Interviewer: What surface does the binder cover?

Designer: A mostly helical face of ABC-three component system middle component 6, from Bacillales, possibly just one domain of it. Leucines, isoleucines and aromatic rings lie among polar and charged residues. Every structure and effect on binding here is a computed estimate, not a measurement.

Interviewer: The target sequence is: MILPQKHITLSESLFGFGGYILELLSEPKSIDMLWEEFSYSMEKGEYPFGHSFDNLVLVIDYLYIIDAIKIDRGRIFIK

The starting three-helix minibinder is: SIEILREFFQNELDKLKELVNLDEETYKKIKKFYELLVDALEDFFEKHENVSDEEFEKAFKEFMKEFIRRFKEANQ

Modelled complex:
Amino acid sequence: MILPQKHITLSESLFGFGGYILELLSEPKSIDMLWEEFSYSMEKGEYPFGHSFDNLVLVIDYLYIIDAIKIDRGRIFIK
Amino acid sequence: SIEILREFFQNELDKLKELVNLDEETYKKIKKFYELLVDALEDFFEKHENVSDEEFEKAFKEFMKEFIRRFKEANQ
């Protein structure tokens, strides 16, 4: 089966966003801090793909369920 | 093809090993997550071959939310 390029690109963009978020978590941060830093990076053209806040929430849920992060008192930590 | 997606997730697993200090148990959980996801995505892409980009994006988000929820139930 030949997959549509846009559909593959969308999947790659979402999981790549997870990797970007992990890089921001070199220090523990709240979800609001992550959102503000991402928004700034996008405004400066340093991150090439737009994501909604809902996508950020989805990525945090994903990273949490696979045990890549932990959450304590509203702050998100790399495990 | 689906093999492109499998290669993508293998590369993501390799990146995670560099960004997160993974113990063996966590590594196996992430690998299982990606393996199950690739199989589910194959079915998802087949069912959505002929939908608009807007319909696809909406369906994909709902699919991911459901997949994460089911994975959580099966592994917690």
């Amino acid at each position: 089966m030949i997959l549509p390029q846009k559909h593959i690109t969308l999947s790659e963009s979402l999981f790549g966003f997870g990797g970007y978020i992990l890089e921001l978590l070199s220090e523990p941060k709240s979800i609001d801090m992550l959102w503000e830093e991402f928004s700034y990076s996008m405004e400066k053209g340093e991150y090439p793909f737009g994501h909604s806040f809902d996508n950020l929430v989805l990525v945090i849920d994903y990273l949490y369920i696979i045990d890549a992060i932990k959450i304590d008192r509203g702050r998100i930590f790399i495990k | 093809s689906i093999e492109i997606l499998r290669e993508f997730f293998q590369n993501e697993l390799d990146k995670l090993k560099e960004l997160v200090n993974l113990d063996e148990e966590t590594y196996k959980k992430i690998k299982k997550f990606y393996e199950l996801l690739v199989d589910a995505l194959e079915d998802f892409f087949e069912k959505h071959e002929n939908v608009s980009d807007e319909e696809f994006e909406k369906a994909f988000k709902e699919f991911m939310k459901e997949f994460i929820r089911r994975f959580k139930e099966a592994n917690q």

Each candidate is compared with the parent, the best design so far. Take A74E, where the binder's helix 3 alanine has no steady target contact. What is predicted for complex formation?

Designer: It is predicted to be favoured, so this becomes the parent. E74 makes no steady contact either, leaving the gain unexplained by the interface.

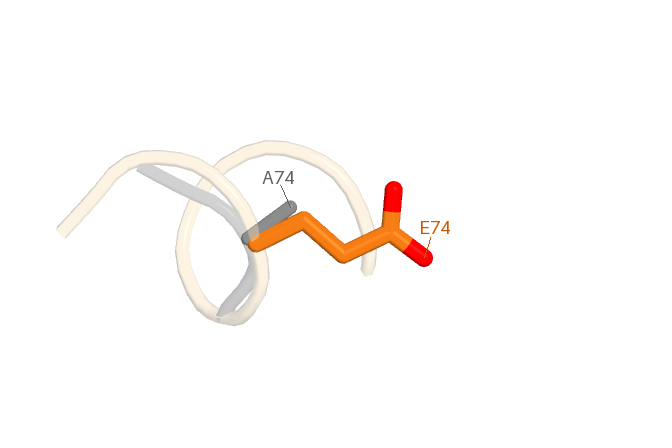
Binder A74E, with no target residue near enough to draw; close-ups show old side chains gray, new ones orange and target residues blue. These views use one predicted model apiece and draw its polar contacts as dashes; some don't hold up in repeat predictions, and the text doesn't count them.

Interviewer: Binder L5, in helix 1, grazes target I8 and S11. Does L5V compromise binding?

Designer: Yes, severely, in the prediction. V5 has no steady contact, and other contacts go too, including binder Y34's hydrogen bond to target Y62. The shorter, branched valine may unsettle how the helix sits.

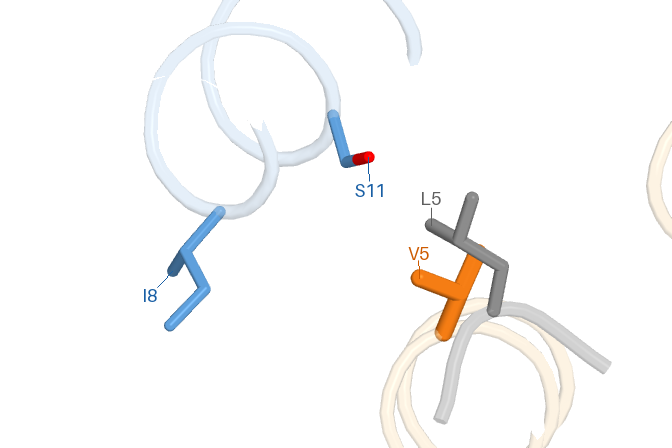
L5V with target I8 and S11.

Interviewer: Binder F8, in helix 1, rests on target E12 and F15. Tighter or looser with F8Y?

Designer: Much looser, as modelled. Y8 keeps those partners and hydrogen-bonds to the backbone of target E12 and G16, but packing against target L22, A68 and Y62 is lost elsewhere. Accommodating the hydroxyl may shift the binder.

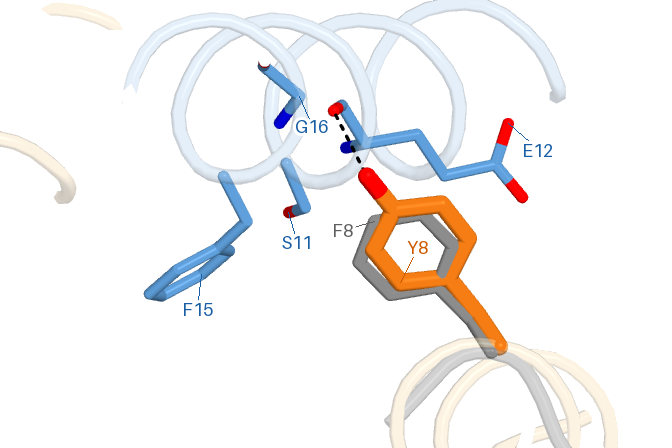
F8Y with target S11, E12, F15 and G16.

Interviewer: In L16F+H48N+I68W, binder L16 starts out brushing target L22 and I66, H48 brushes H7, and I68 lies against L58, Y62 and I65. How does the complex fare?

Designer: Its formation is predicted to be strongly disfavoured, with no reliable arrangement emerging. The larger rings could crowd the interface, but no substitution can be singled out.

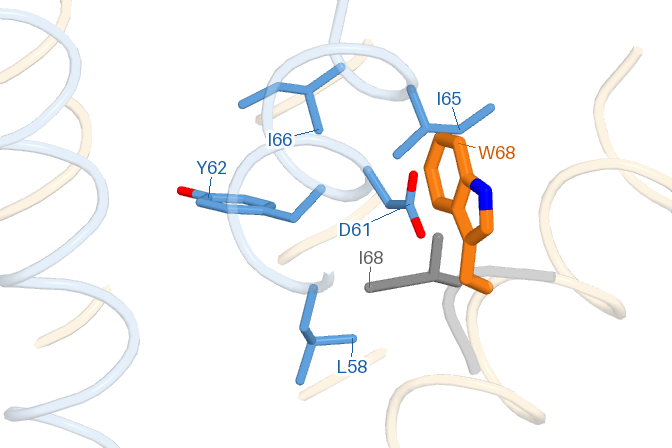
I68W laid onto the parent's pose, with target L58, D61, Y62, I65 and I66.

Interviewer: Binder E46, in helix 2, touches target M1. Does E46L weaken binding?

Designer: No, it is predicted to match the parent, which stays. L46 has no steady contact, so touching the target's terminus seems dispensable.

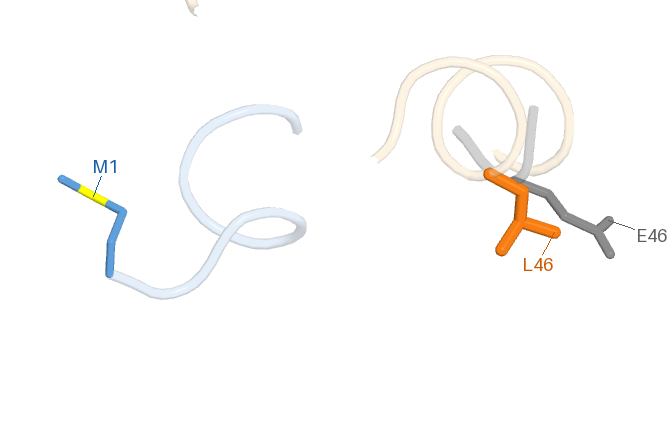
E46L with target M1.

Interviewer: Binder F56, in helix 3, sits against target H7 and L10. Which way does F56Q move binding?

Designer: Tighter, by prediction, and it is carried forward. Q56 retains only L10. Some contacts elsewhere fade, notably with target M1 and L3, while binder F8 gains target S11, V20 gains K79 and M64 gains L14. Removing the ring may let the binder settle differently.

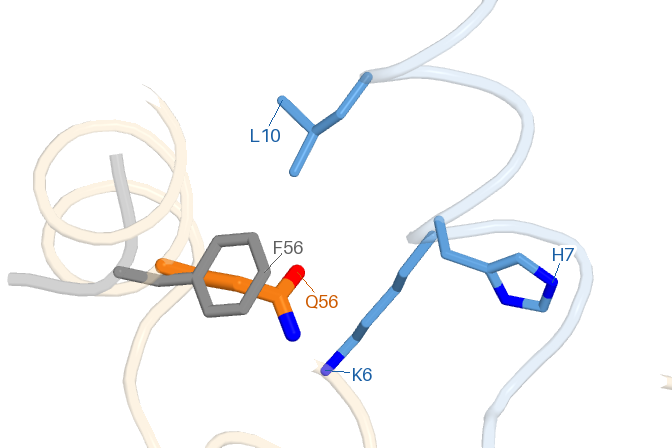
F56Q with target K6, H7 and L10.

Interviewer: Now L5V+Q56F+I68E. In this parent, binder L5 meets target H7 and I8, Q56 meets L10, and I68 meets L58 and Y62. What is the forecast?

Designer: Complex formation is predicted to be heavily disfavoured. V5 keeps only I8, F56 regains H7, and E68 lies against Y62 and I65, near the target's negative D61. Repulsion is plausible, but the candidate also repeats a damaging substitution and undoes a helpful one.

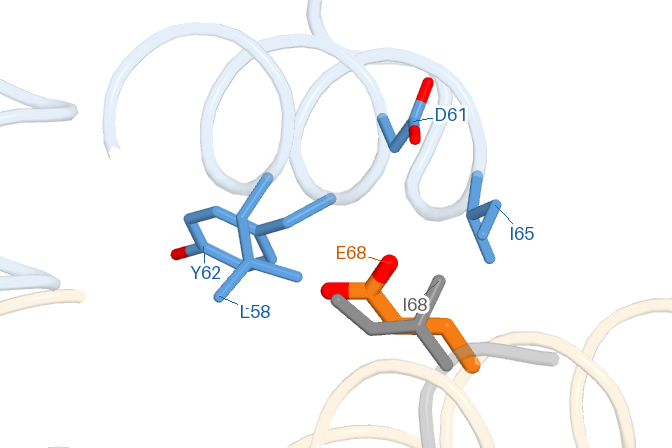
I68E with target L58, D61, Y62 and I65.

Interviewer: Consider F45N+M64L+I68L. Binder F45 contacts target H7 and L10, M64 contacts L14 and F15, and I68 contacts L58 and Y62. Is binding compromised?

Designer: No, it is a predicted improvement, and all three enter the parent. N45 has no steady contact, L64 covers target F15 and L58, and L68 covers Y62 and I65. In helix 1, binder K15 gains target G19 and L16 gains L22. The leucines may fit this nonpolar stretch better, though credit belongs to the set.

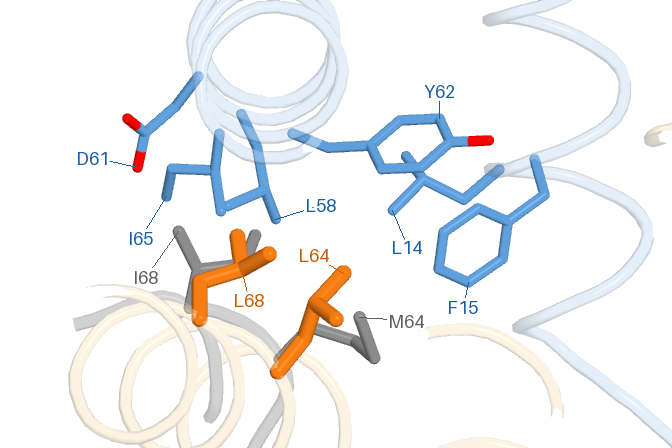
I68L and M64L with target L14, F15, L58, D61, Y62 and I65.

Interviewer: With Q10E+Y34F+K65R, binder Q10 has no steady partner, Y34 packs against and hydrogen-bonds to target Y62, and K65 skims D54 and L58. Tighter or looser?

Designer: Neither, really, in the model, so the parent stays. E10 remains unengaged, F34 keeps the packing without the hydrogen bond, and R65 forms a salt bridge with target D54. These changes might cancel, or each might matter little.

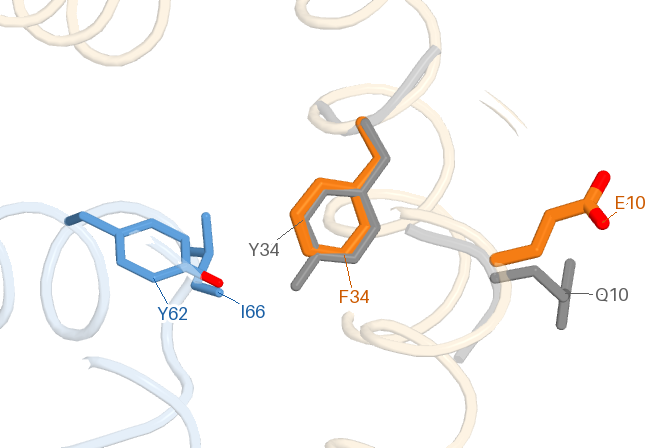
Y34F and Q10E with target Y62 and I66.

Interviewer: F60H+K61R+L68I alters helix 3. Binder F60 covers target L10, S11 and L14; K61 has a salt bridge to D54 and a hydrogen bond to N55; L68 covers Y62 and I65. What happens to complex formation?

Designer: It is predicted to be strongly disfavoured, and the binder finds no dependable placement. Polar histidine between target leucines is a reasonable suspect, especially as earlier parents accommodate I68, but it is not tested alone.

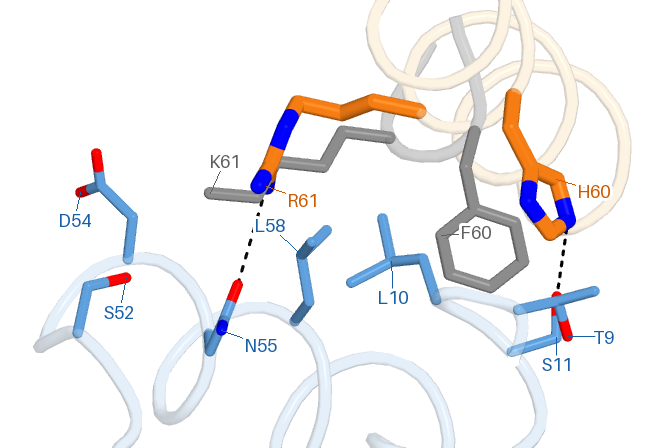
F60H and K61R with target T9, L10, S11, S52, D54, N55 and L58.

Interviewer: In L19T+V20I+E57D, binder L19 initially touches target L22, loop residue V20 touches A68, I78 and K79, and E57 touches L10. Does binding suffer?

Designer: Yes, it is expected to. T19 keeps L22, I20 loses K79, and D57 only skims L10. Helix 1 loses packing against target G19 and L22, despite new contacts with H7, I8 and S11. The shorter threonine and aspartate may cover the leucines less well, though their effects cannot be separated from that of I20.

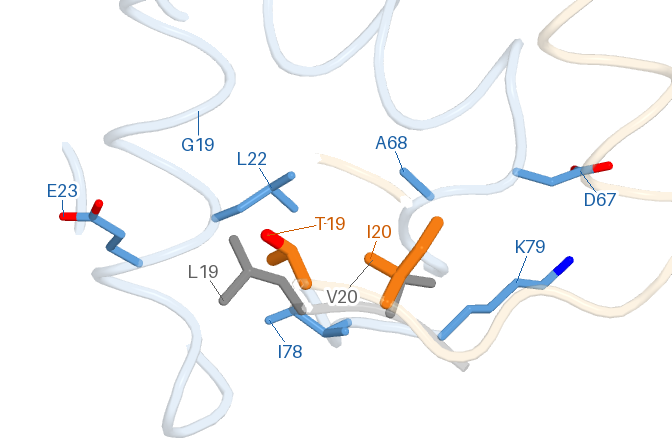
V20I and L19T with target G19, L22, E23, D67, A68, I78 and K79.

Interviewer: Binder I30, in helix 2, leans on target I66. Does I30V tighten or loosen binding?

Designer: The prediction shows no real change, so I30 stays. Valine still reaches I66, suggesting that a smaller nonpolar side chain suffices.

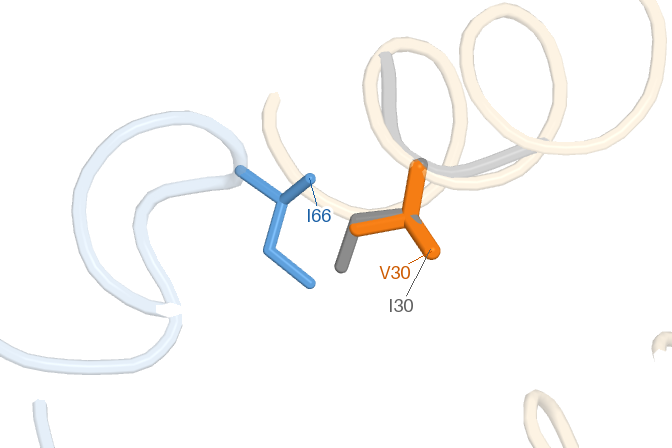
I30V with target I66.

Interviewer: Binder K61 pairs with target D54 and hydrogen-bonds to N55. What do you expect from K61H?

Designer: It is predicted to leave complex formation about the same, and is not kept. H61 holds N55 without the salt bridge, while binder L19 gains target E23. That charge pair appears replaceable.

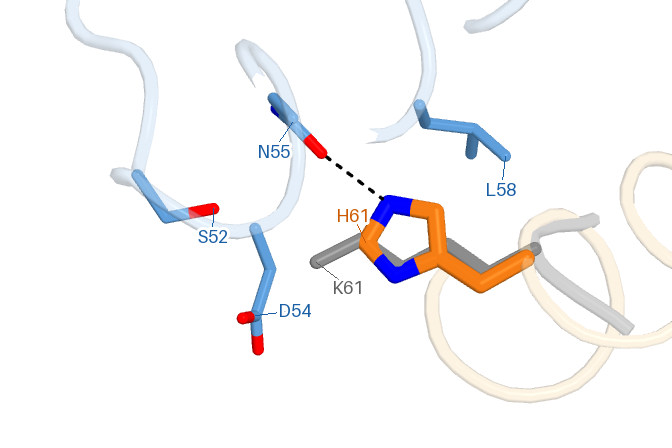
K61H with target S52, D54, N55 and L58.

Interviewer: Binder L37, in helix 2, rests against target F15. Does L37N compromise binding?

Designer: Yes, drastically, according to the prediction, which yields no trustworthy pose. Asparagine probably buries a polar amide without hydrogen-bond partners, where leucine gives the ring a nonpolar neighbour.

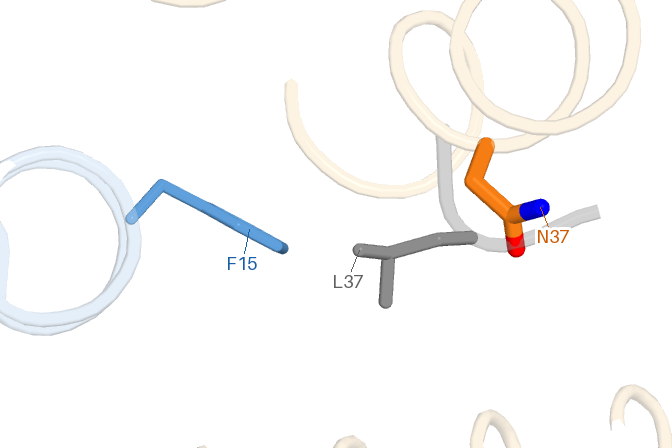
L37N with target F15.

Interviewer: Take L16I+E25K+K65R. Binder L16 lies against target L22, E25 has no steady partner, and K65 grazes D54 and L58. Tighter or looser?

Designer: Tighter, as computed, making this the parent. I16 lightly touches target L22, Y62 and I66, K25 stays unengaged, and R65 bridges to D54. Binder L19 gains target E23, while N21 loses a backbone hydrogen bond to target K79. The bridge may help, but it also appears in an earlier candidate with no net gain, so the cause is unresolved.

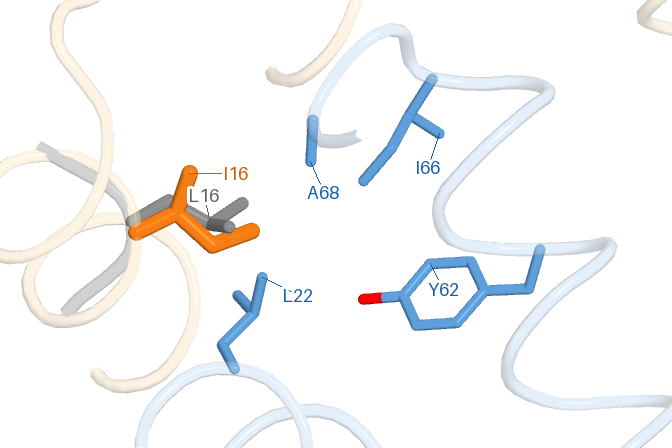
L16I with target L22, Y62, I66 and A68.

Interviewer: For F9L+K15T+K29R, binder F9 touches target F15, and K15 touches G19 and pairs with E23. K29 packs and pairs with D67 and hydrogen-bonds to the I65 backbone. How does complex formation respond?

Designer: It is predicted to be disfavoured, so the parent stands. L9 leaves the target's F15, and T15 merely brushes G19. R29 keeps the backbone bond and meets I66, but both salt bridges vanish. Lost ring packing and lost charge pairing could each contribute.

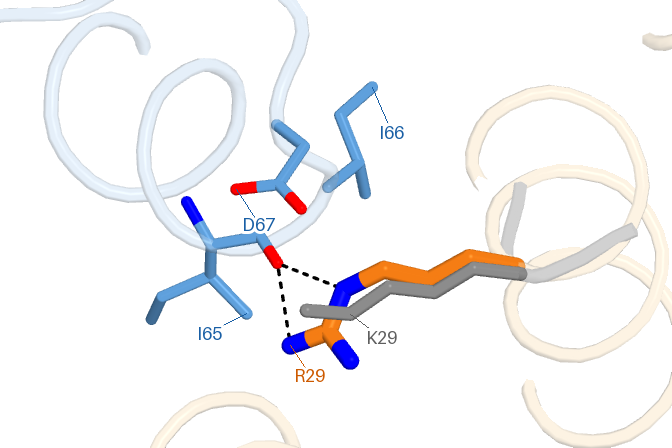
K29R with target I65, I66 and D67.

Interviewer: Which design comes out best overall?

Designer: The one carrying L16I+E25K+F45N+F56Q+M64L+K65R+I68L+A74E. It is predicted to bind far better than the start, with a confidently modelled interface.

Its sequence is: SIEILREFFQNELDKIKELVNLDEKTYKKIKKFYELLVDALEDFNEKHENVSDEEQEKAFKEFLREFLRRFKEENQ

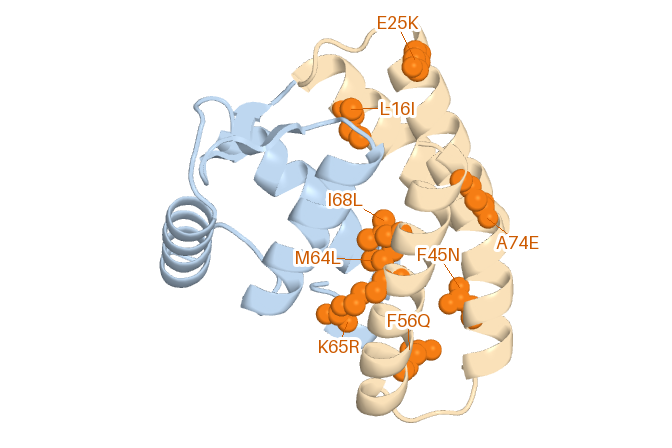
The final complex, with the target pale blue, the binder pale orange and side chains differing from the start as orange spheres.

Interviewer: What does this target want from a binder?

Designer: The predictions favour nonpolar cover for target F15, supplied by binder F8, F9, L37 and L64. Binder F60 covers target L10 and L14, while I30, F33, Y34, L68 and F71 spread over Y62, I65 and I66. L19 and V20 extend the interface to target L22, A68 and I78. Around this, positive binder side chains meet target acids: K15 with E23, K29 with D67, and K61 and R65 with D54.

There is latitude for valine at binder position 30, leucine at 46 and histidine at 61, and glutamine is preferred to phenylalanine at 56. The clearest things to avoid are valine at 5, tyrosine at 8 and asparagine at 37. Histidine at 60 and tryptophan or glutamate at 68 are also suspect, though only from combined substitutions. The predictions favour preserving the nonpolar fit across the whole face over adding an isolated hydrogen bond.